# Designing a minibinder for a hemerythrin HHE cation-binding protein

The target is a hemerythrin HHE cation-binding protein from Gammaproteobacteria.

Target sequence: MTTILDFMTEKHRACDDAFAAAEEAVSLNEWQTATEQWRLFSDELKSHLEMEELVLFPRFEEATGNSNGPTNMMRMEHQQMLALSHQIESALSAEQDEEFLGLSETLMVLMQQHNMKEEQVLYPMADQSIPQAGETIEAMNKI

Starting binder sequence: QDFEEAFWKIIRKMRERIMELFKNGGGDEDDDELDELFEKLFRFIDEFAAEFIRKRRRKRSKHSTKDRDDDDDDDDDDDKKRQ

Co-folded model of the target and the binder:
Amino acid sequence: MTTILDFMTEKHRACDDAFAAAEEAVSLNEWQTATEQWRLFSDELKSHLEMEELVLFPRFEEATGNSNGPTNMMRMEHQQMLALSHQIESALSAEQDEEFLGLSETLMVLMQQHNMKEEQVLYPMADQSIPQAGETIEAMNKI
Amino acid sequence: QDFEEAFWKIIRKMRERIMELFKNGGGDEDDDELDELFEKLFRFIDEFAAEFIRKRRRKRSKHSTKDRDDDDDDDDDDDKKRQ
Repeated sequence: MTTILDFMTEKHRACDDAFAAAEEAVSLNEWQTATEQWRLFSDELKSHLEMEELVLFPRFEEATGNSNGPTNMMRMEHQQMLALSHQIESALSAEQDEEFLGLSETLMVLMQQHNMKEEQVLYPMADQSIPQAGETIEAMNKI
Repeated sequence: QDFEEAFWKIIRKMRERIMELFKNGGGDEDDDELDELFEKLFRFIDEFAAEFIRKRRRKRSKHSTKDRDDDDDDDDDDDKKRQ
């Protein structure tokens, strides 16, 4: 039985892999590859954040009765990650490797901290609080 | 190591405490205590995850700058055999 934790952690790893591939391509000055990998990362990130904000967080809030707790903190961090992603896209378009890699290091730290909070706290709580994880996972896949 | 083991133990303990407060505080008027616990746990993660993030960055930098395979064993533990 696939849990919310297992499903969402796999999505985090997919984001991580595309992000690392984009960073490697920039460090090698392979800008077409970097652009392709960044697009994969950006698409995966946006899909992941929509799954959380449109399905998972509302269902968690309904199941627990808590609408001002960890889900609001995660939404705020999503906005920070997206803002930093837009700055990185500017460096990518200008082929500015030093600016890209400096900003990407900042985003990597932010994402790893963010993912750890979700994986260690929010997703386990969701699995315990939301009945029938498979139905929630199916709804997230339809996004 | 003992530091990493203590780190994960603290996270599990704080998560269990938070989950107990959710179940016991069904009226949600104790949100101040919950907010404090979430803030403490999230700050703890933010502060201590940086150690793991720096180690990951050093490994990535070694791949970019050439082969220096002899110097990257500081984070290994032999947990392969526990049976």

All structures and effects on binding here are computed estimates, untested by experiment.

## Variant 1

Q: What do the binder replacements R15S, E16K and I18K do to the interaction with the target?

A: They loosen it in the prediction, so the starting design remains the incumbent, the best so far. On the first helix, Ser15 loses arginine's hydrogen bond to the backbone of target Gln120, probably for lack of reach. Lys18 bonds to the backbone of target Gln120 and Val121, apparently without compensating. Position 16 makes no lasting contact.

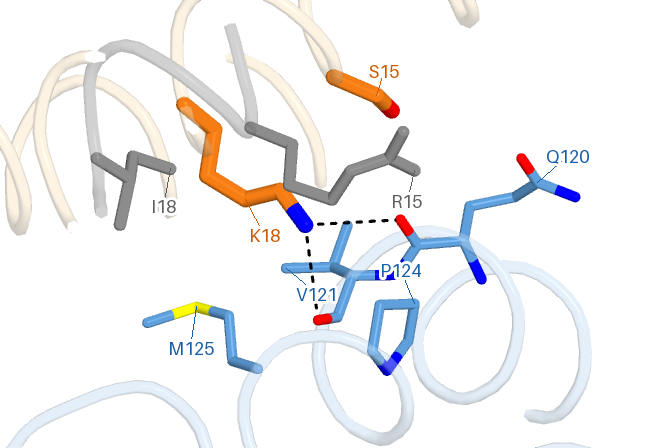
I18K and R15S near target Gln120, Val121, Pro124 and Met125, with old side chains gray, new ones orange and target residues blue. Throughout, dashed lines are the polar contacts of just the one model drawn; the text follows the consensus of the predictions, so the two can differ.

## Variant 2

Q: Which way does binding move with M19D and F22S?

A: Neither way, by the estimate, and the incumbent stays. Both first-helix positions give up hydrophobic packing on target Met125. The binder shifts, and its Met14 and Arg15 take up that methionine, which may offset the loss.

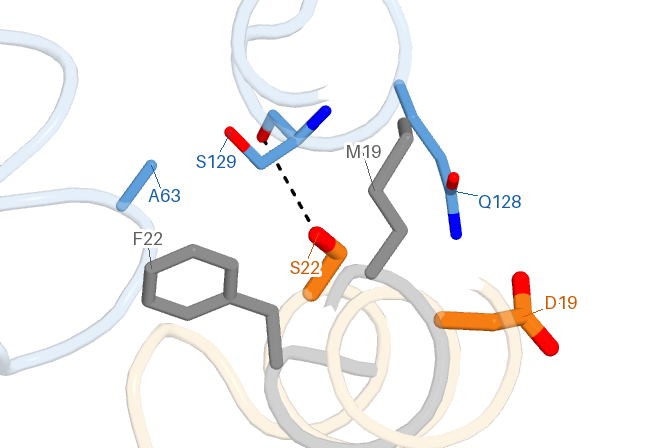
F22S and M19D near target Ala63, Gln128 and Ser129, with the old binder overlaid on the new pose.

## Variant 3

Q: How do W8I and R57N change binding?

A: They boost predicted binding, and both enter the new incumbent. Ile8 keeps tryptophan's contact with target Gln120 but leaves Met116. On the second helix, Asn57 withdraws from target Glu105 and only grazes Met108. Meanwhile binder Arg15 gains packing on target Val121 and Met125, and binder Glu39 on Met73. The smaller side chains may let the helices settle better.

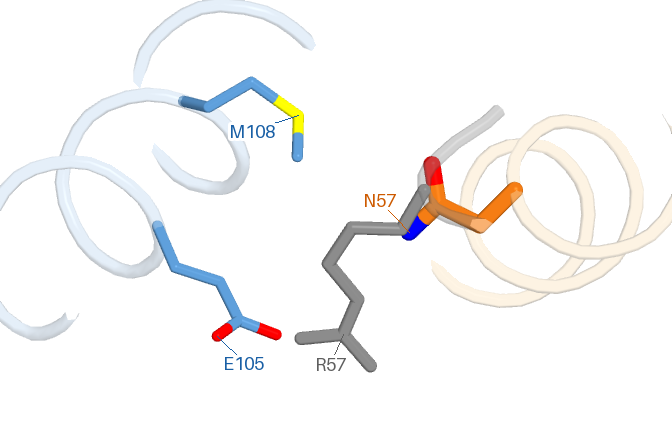
R57N beside target Glu105 and Met108.

## Variant 4

Q: Do F38M and E39K impair binding, aid it or leave it intact?

A: Modelled binding is left intact, and the incumbent stands. On the second helix, Met38 keeps phenylalanine's contacts with target Pro70 and Met125, though not Val121, while Lys39 lets go of target Met73. A flexible hydrophobic chain seems an adequate substitute for the ring.

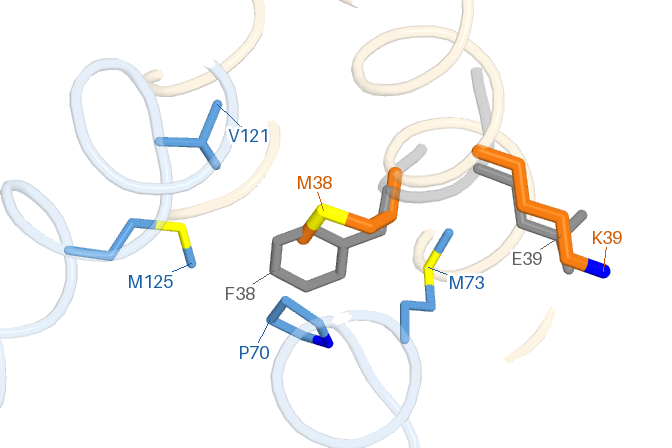
F38M and E39K near target Pro70, Met73, Val121 and Met125.

## Variant 5

Q: Is the combination D35N, D77R and D79L favourable or unfavourable?

A: It is predicted to be favourable, and all three are carried forward. Binder Asp35 only brushes a target loop, whereas Asn35 hydrogen-bonds to Asn66 and the backbone of Asn68 there. An amide can donate hydrogen bonds as a carboxylate cannot, a plausible source of the gain. Binder loop positions 77 and 79 make no lasting contact, but their altered charge could also matter.

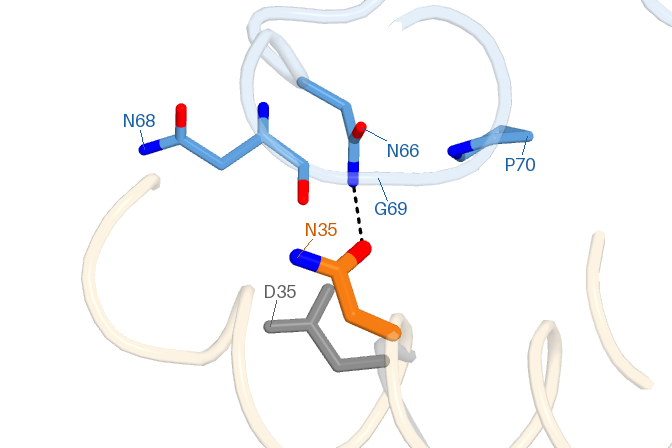
D35N beside target Asn66, Asn68, Gly69 and Pro70.

## Variant 6

Q: How do I11L and D31E affect complementarity at the interface?

A: Computed binding worsens, and both are dropped. Leu11 now rests on target Gln120, and the longer Glu31 reaches target Asn66 and hydrogen-bonds to the backbone of Ser67. These added contacts do not explain the decline.

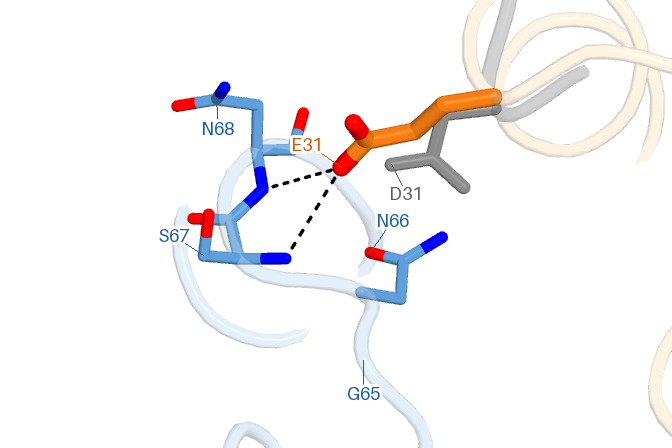
D31E beside target Gly65, Asn66, Ser67 and Asn68.

## Variant 7

Q: What do N35R and F38Y do to the interaction?

A: Nothing notable is predicted, so the incumbent holds. Arg35 gives up both hydrogen bonds to the target loop. As the binder shifts, Tyr38 keeps target Pro70 but trades Val121 and Met125 for Gly69 and Met73. Either the new packing compensates or those bonds are dispensable.

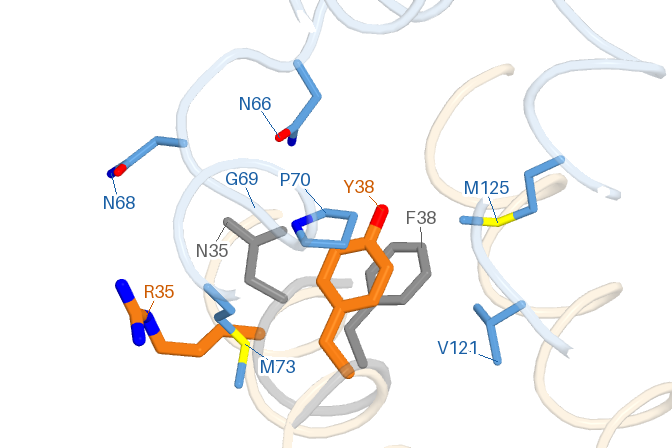
F38Y and N35R near target Asn66, Asn68, Gly69, Pro70, Met73, Val121 and Met125.

## Variant 8

Q: In which direction do L41I and F42Y take binding?

A: Downward, in the model, and neither is kept. Ile41 still touches target Val121, and Tyr42 keeps phenylalanine's partners, target Pro70, Met73, Met74, Lys117 and Val121. However, binder Asn35 loses its bond to target Asn68, and binder Asp46 its packing on Lys117. A hydroxyl may sit poorly in this largely nonpolar patch, or isoleucine's branching may disturb the fit.

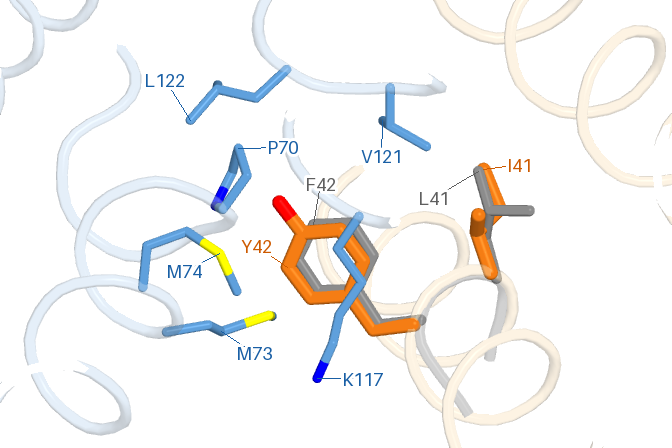
F42Y and L41I near target Pro70, Met73, Met74, Lys117, Val121 and Leu122.

## Variant 9

Q: How do F22V, D31N, F38L and F42V change binding?

A: They severely erode predicted binding, and the incumbent stays. Val42 retains only target Met73 and Lys117, Leu38 loses Val121, Val22 leaves Thr64 and Asn66, and Asn31 has no stable partner. The binder shifts, and its Arg15 loses the backbone bond to target Gln120. Shrinking three aromatic side chains together probably leaves the hydrophobic surface poorly covered.

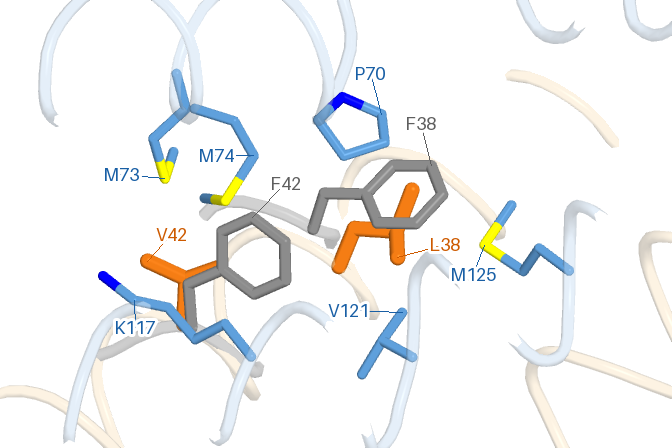
F42V and F38L near target Pro70, Met73, Met74, Lys117, Val121 and Met125.

## Variant 10

Q: Do E47H, N57R and D78E harm binding, help it or neither?

A: Expected binding is intact, and the incumbent is unchanged. The restored Arg57 forms a salt bridge with target Glu105, while positions 47 and 78 stay off the interface. An ion pair at the edge may gain little, since water solvates both charges well.

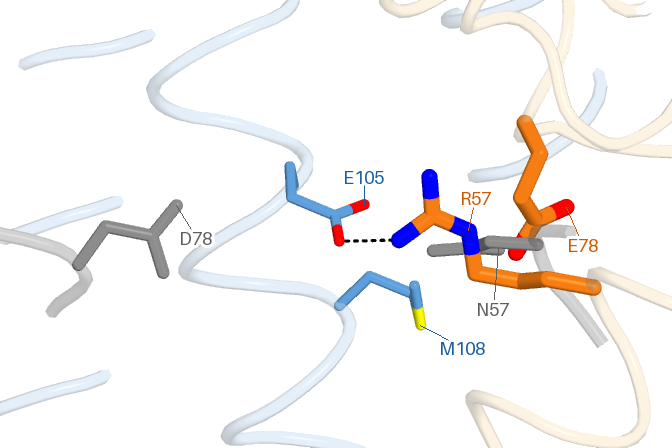
N57R and D78E, with target Glu105 and Met108.

## Variant 11

Q: Would you call D46Q, A49V and I53M a favourable set or an unfavourable one?

A: The prediction is neutral, so none is adopted here. Gln46 exchanges aspartate's salt bridge with target Lys117 for a hydrogen bond, but also removes a negative charge near target Glu77. Further along the second helix, Val49 gains target Gln112 as Met53 loses it. These trades may cancel.

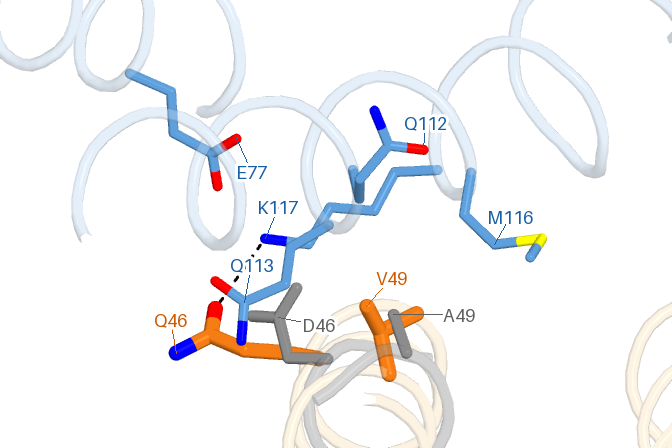
D46Q and A49V near target Glu77, Gln112, Gln113, Met116 and Lys117.

## Variant 12

Q: What becomes of the fit with M19Y, F42V and A49I?

A: Modelled binding worsens greatly, and the incumbent remains. In a shifted pose, Tyr19 trades target Met125 for Gln128, and Ile49 trades Met116 for Gln112. Val42 again loses target Pro70, Met74 and Val121. Its presence in another large decline suggests valine is too small here, though it is never tested alone.

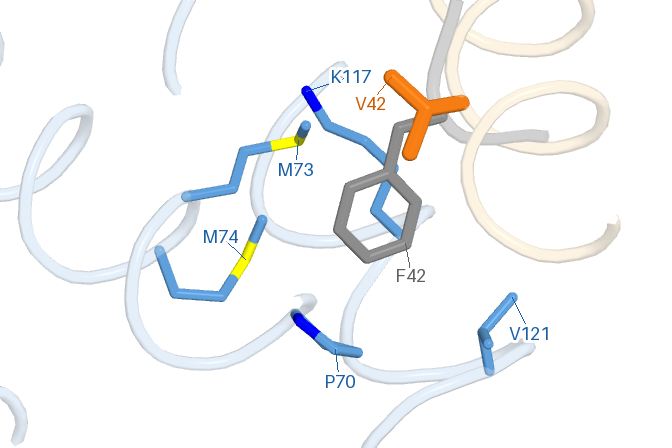
F42V near target Pro70, Met73, Met74, Lys117 and Val121.

## Variant 13

Q: What do F38M, F42L and D46K do to the interaction?

A: They loosen it drastically in the prediction, and all are discarded. No reliable bound arrangement emerges, so new contacts cannot be read. Since Met38 is tolerated in variant 4, suspicion falls on losing the ring at 42 and on placing lysine where aspartate pairs with target Lys117.

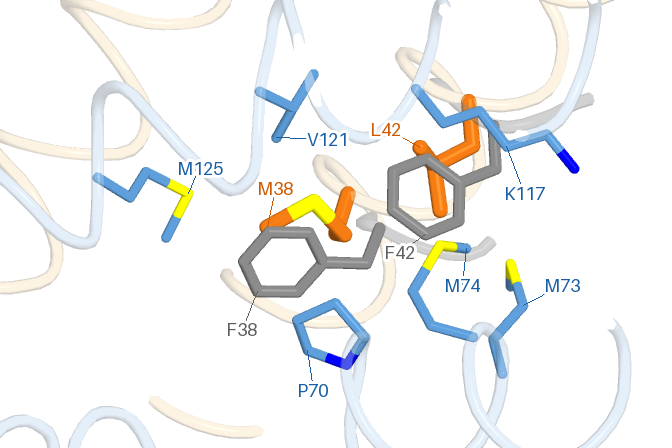
F42L and F38M, with target Pro70, Met73, Met74, Lys117, Val121 and Met125.

## Variant 14

Q: Which way does binding go with I8E and D46E?

A: It deteriorates by the estimate, leaving the incumbent in place. Glu8 loses isoleucine's packing on target Gln120, while Glu46 keeps aspartate's contacts, including the salt bridge with target Lys117 and the nearness to Glu77. The contact with Gln120 also disappears in variant 7 at no overall cost, so the new charge at 8 or the longer chain at 46 may matter more.

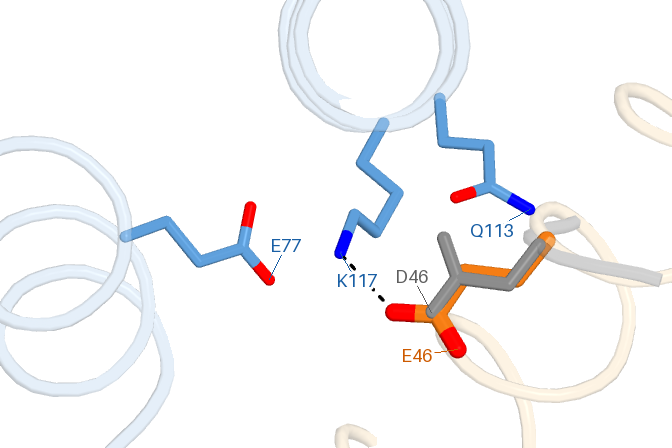
D46E beside target Glu77, Gln113 and Lys117.

## Variant 15

Q: How do R15K, I18L, F42D and A50N change binding?

A: They erode predicted binding sharply, and none survives. The model cannot place the binder with confidence. Positions 18 and 50 only skim the target in the incumbent, whereas Arg15 and Phe42 are well engaged. The likeliest cause is Asp42, which puts a charge where a ring lies against target Pro70, Met73, Met74 and Val121.

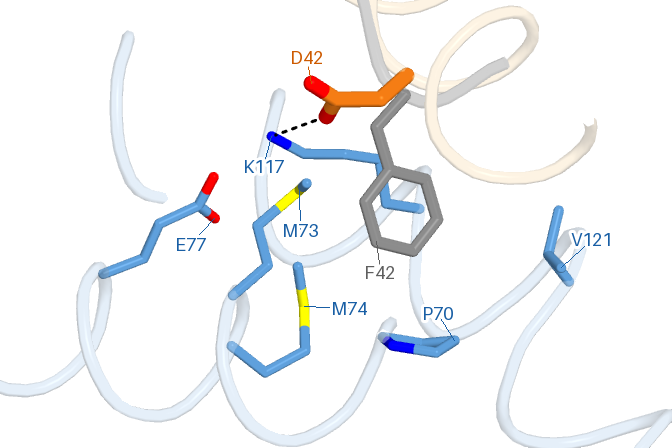
F42D, with target Pro70, Met73, Met74, Glu77, Lys117 and Val121.

## Variant 16

Q: Do E5Q, G25M, D31L and A49V impair binding, improve it or leave it alone?

A: They improve computed binding, and all four join the incumbent. Leu31 packs on target Asn66, which aspartate only grazes, and Val49 adds target Gln112 to alanine's Gln113 and Met116. Gln5 and Met25 make no lasting contact. The binder shifts, and its Phe22 leaves target Asn66 and Met125. Added nonpolar packing may explain the gain, but Val49 also appears in neutral variant 11, so the credit stays with the set.

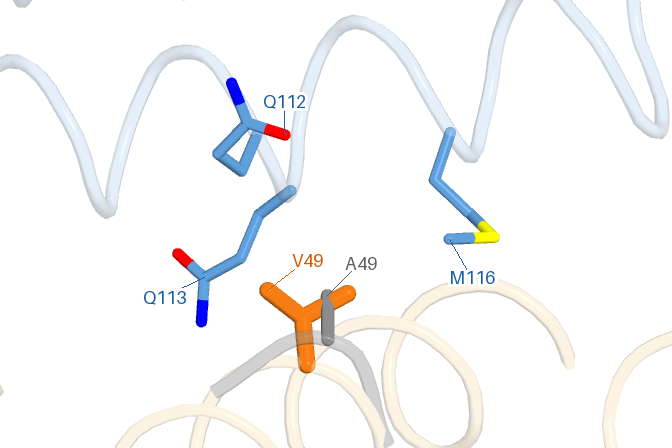
A49V beside target Gln112, Gln113 and Met116.

## Variant 17

Q: Are D46Q, F48L, V49G and L79Q favourable or unfavourable together?

A: They are predicted to be unfavourable, and the incumbent stays. The binder shifts, Leu48 loses target Met116, and Gly49 loses Gln112, Gln113 and Met116. Gln46 again hydrogen-bonds to target Lys117, and Gln79 remains off the interface. Uncovering Met116 probably matters, and glycine may also destabilize the helix.

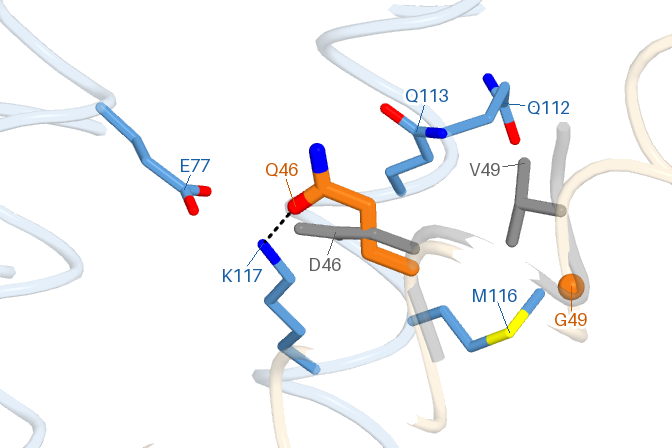
D46Q and V49G near target Glu77, Gln112, Gln113, Met116 and Lys117.

## Variant 18

Q: How do F38L and E39W affect complementarity?

A: Expected binding is unchanged, so neither is retained. Leu38 keeps target Pro70 and Met125 while releasing Val121, just as methionine does. Trp39 rests on target Met73 as glutamate does, and its larger surface reaches no new partner.

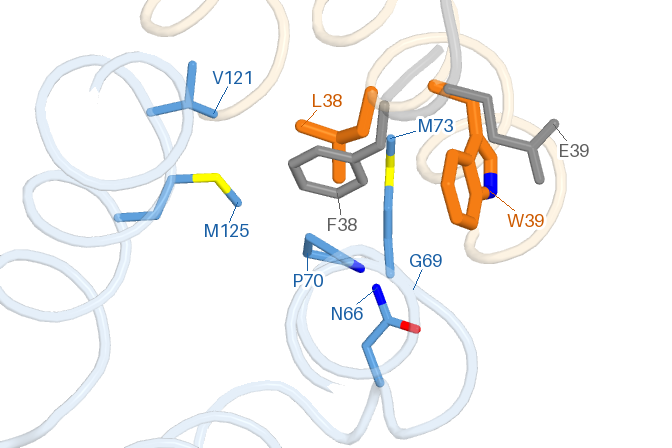
F38L and E39W near target Asn66, Gly69, Pro70, Met73, Val121 and Met125.

## Variant 19

Q: What do R15L and K80Y do to the interaction?

A: It holds in the prediction, as does the incumbent. Leu15 loses the backbone bond to target Gln120 and the contact with Pro124, but still packs on Val121 and Met125. Loop position 80 stays unengaged. Arginine's nonpolar stem may therefore matter more than its hydrogen bond, which would also fit the decline with little Ser15.

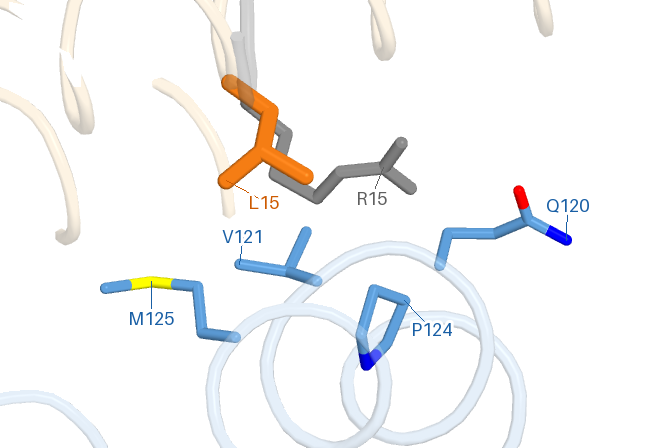
R15L beside target Gln120, Val121, Pro124 and Met125.

## What this target wants from a binder

The best design overall is variant 16, which has a confidently modelled interface and is predicted to bind far better than the start. It carries E5Q, W8I, G25M, D31L, D35N, A49V, R57N, D77R and D79L.

Final binder sequence: QDFEQAFIKIIRKMRERIMELFKNMGGDEDLDELNELFEKLFRFIDEFVAEFIRKRNRKRSKHSTKDRDDDDDDDDRDLKKRQ

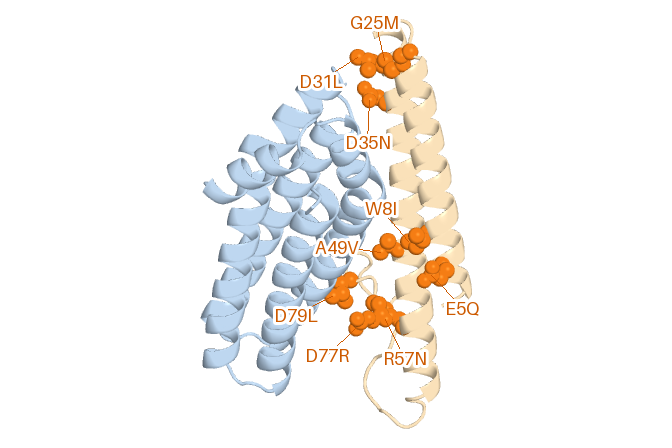
The final complex, with the target pale blue, the binder pale orange and side chains that differ from the start as orange spheres.

The predictions favor a hydrophobic centre built on binder Phe42, against target Pro70, Met73, Met74, Lys117 and Val121. Every variant replacing it fares worse, although each also carries other replacements. Binder Leu41 and Ile45 pack alongside, and position 38 accepts several sizeable, mostly nonpolar side chains against target Pro70.

Around this centre, the models favor binder Phe48 and Val49 over target Met116, Ile53 on Met108 and Val109, and Ile8 and Ile11 near Gln120. Binder position 15 suits arginine or leucine against target Val121 and Met125, and position 46 suits aspartate, or perhaps glutamine, facing Lys117. Binder Leu31 and Asn35 engage the target loop around Asn66, though the hydrogen bonds there appear replaceable.

The predictions argue against smaller or more polar residues at binder position 42 and, more tentatively, against Ser15, Glu8, Lys46 and Gly49. Extra polar contacts at the rim do not reliably improve predicted binding, so preserving the central packing comes first.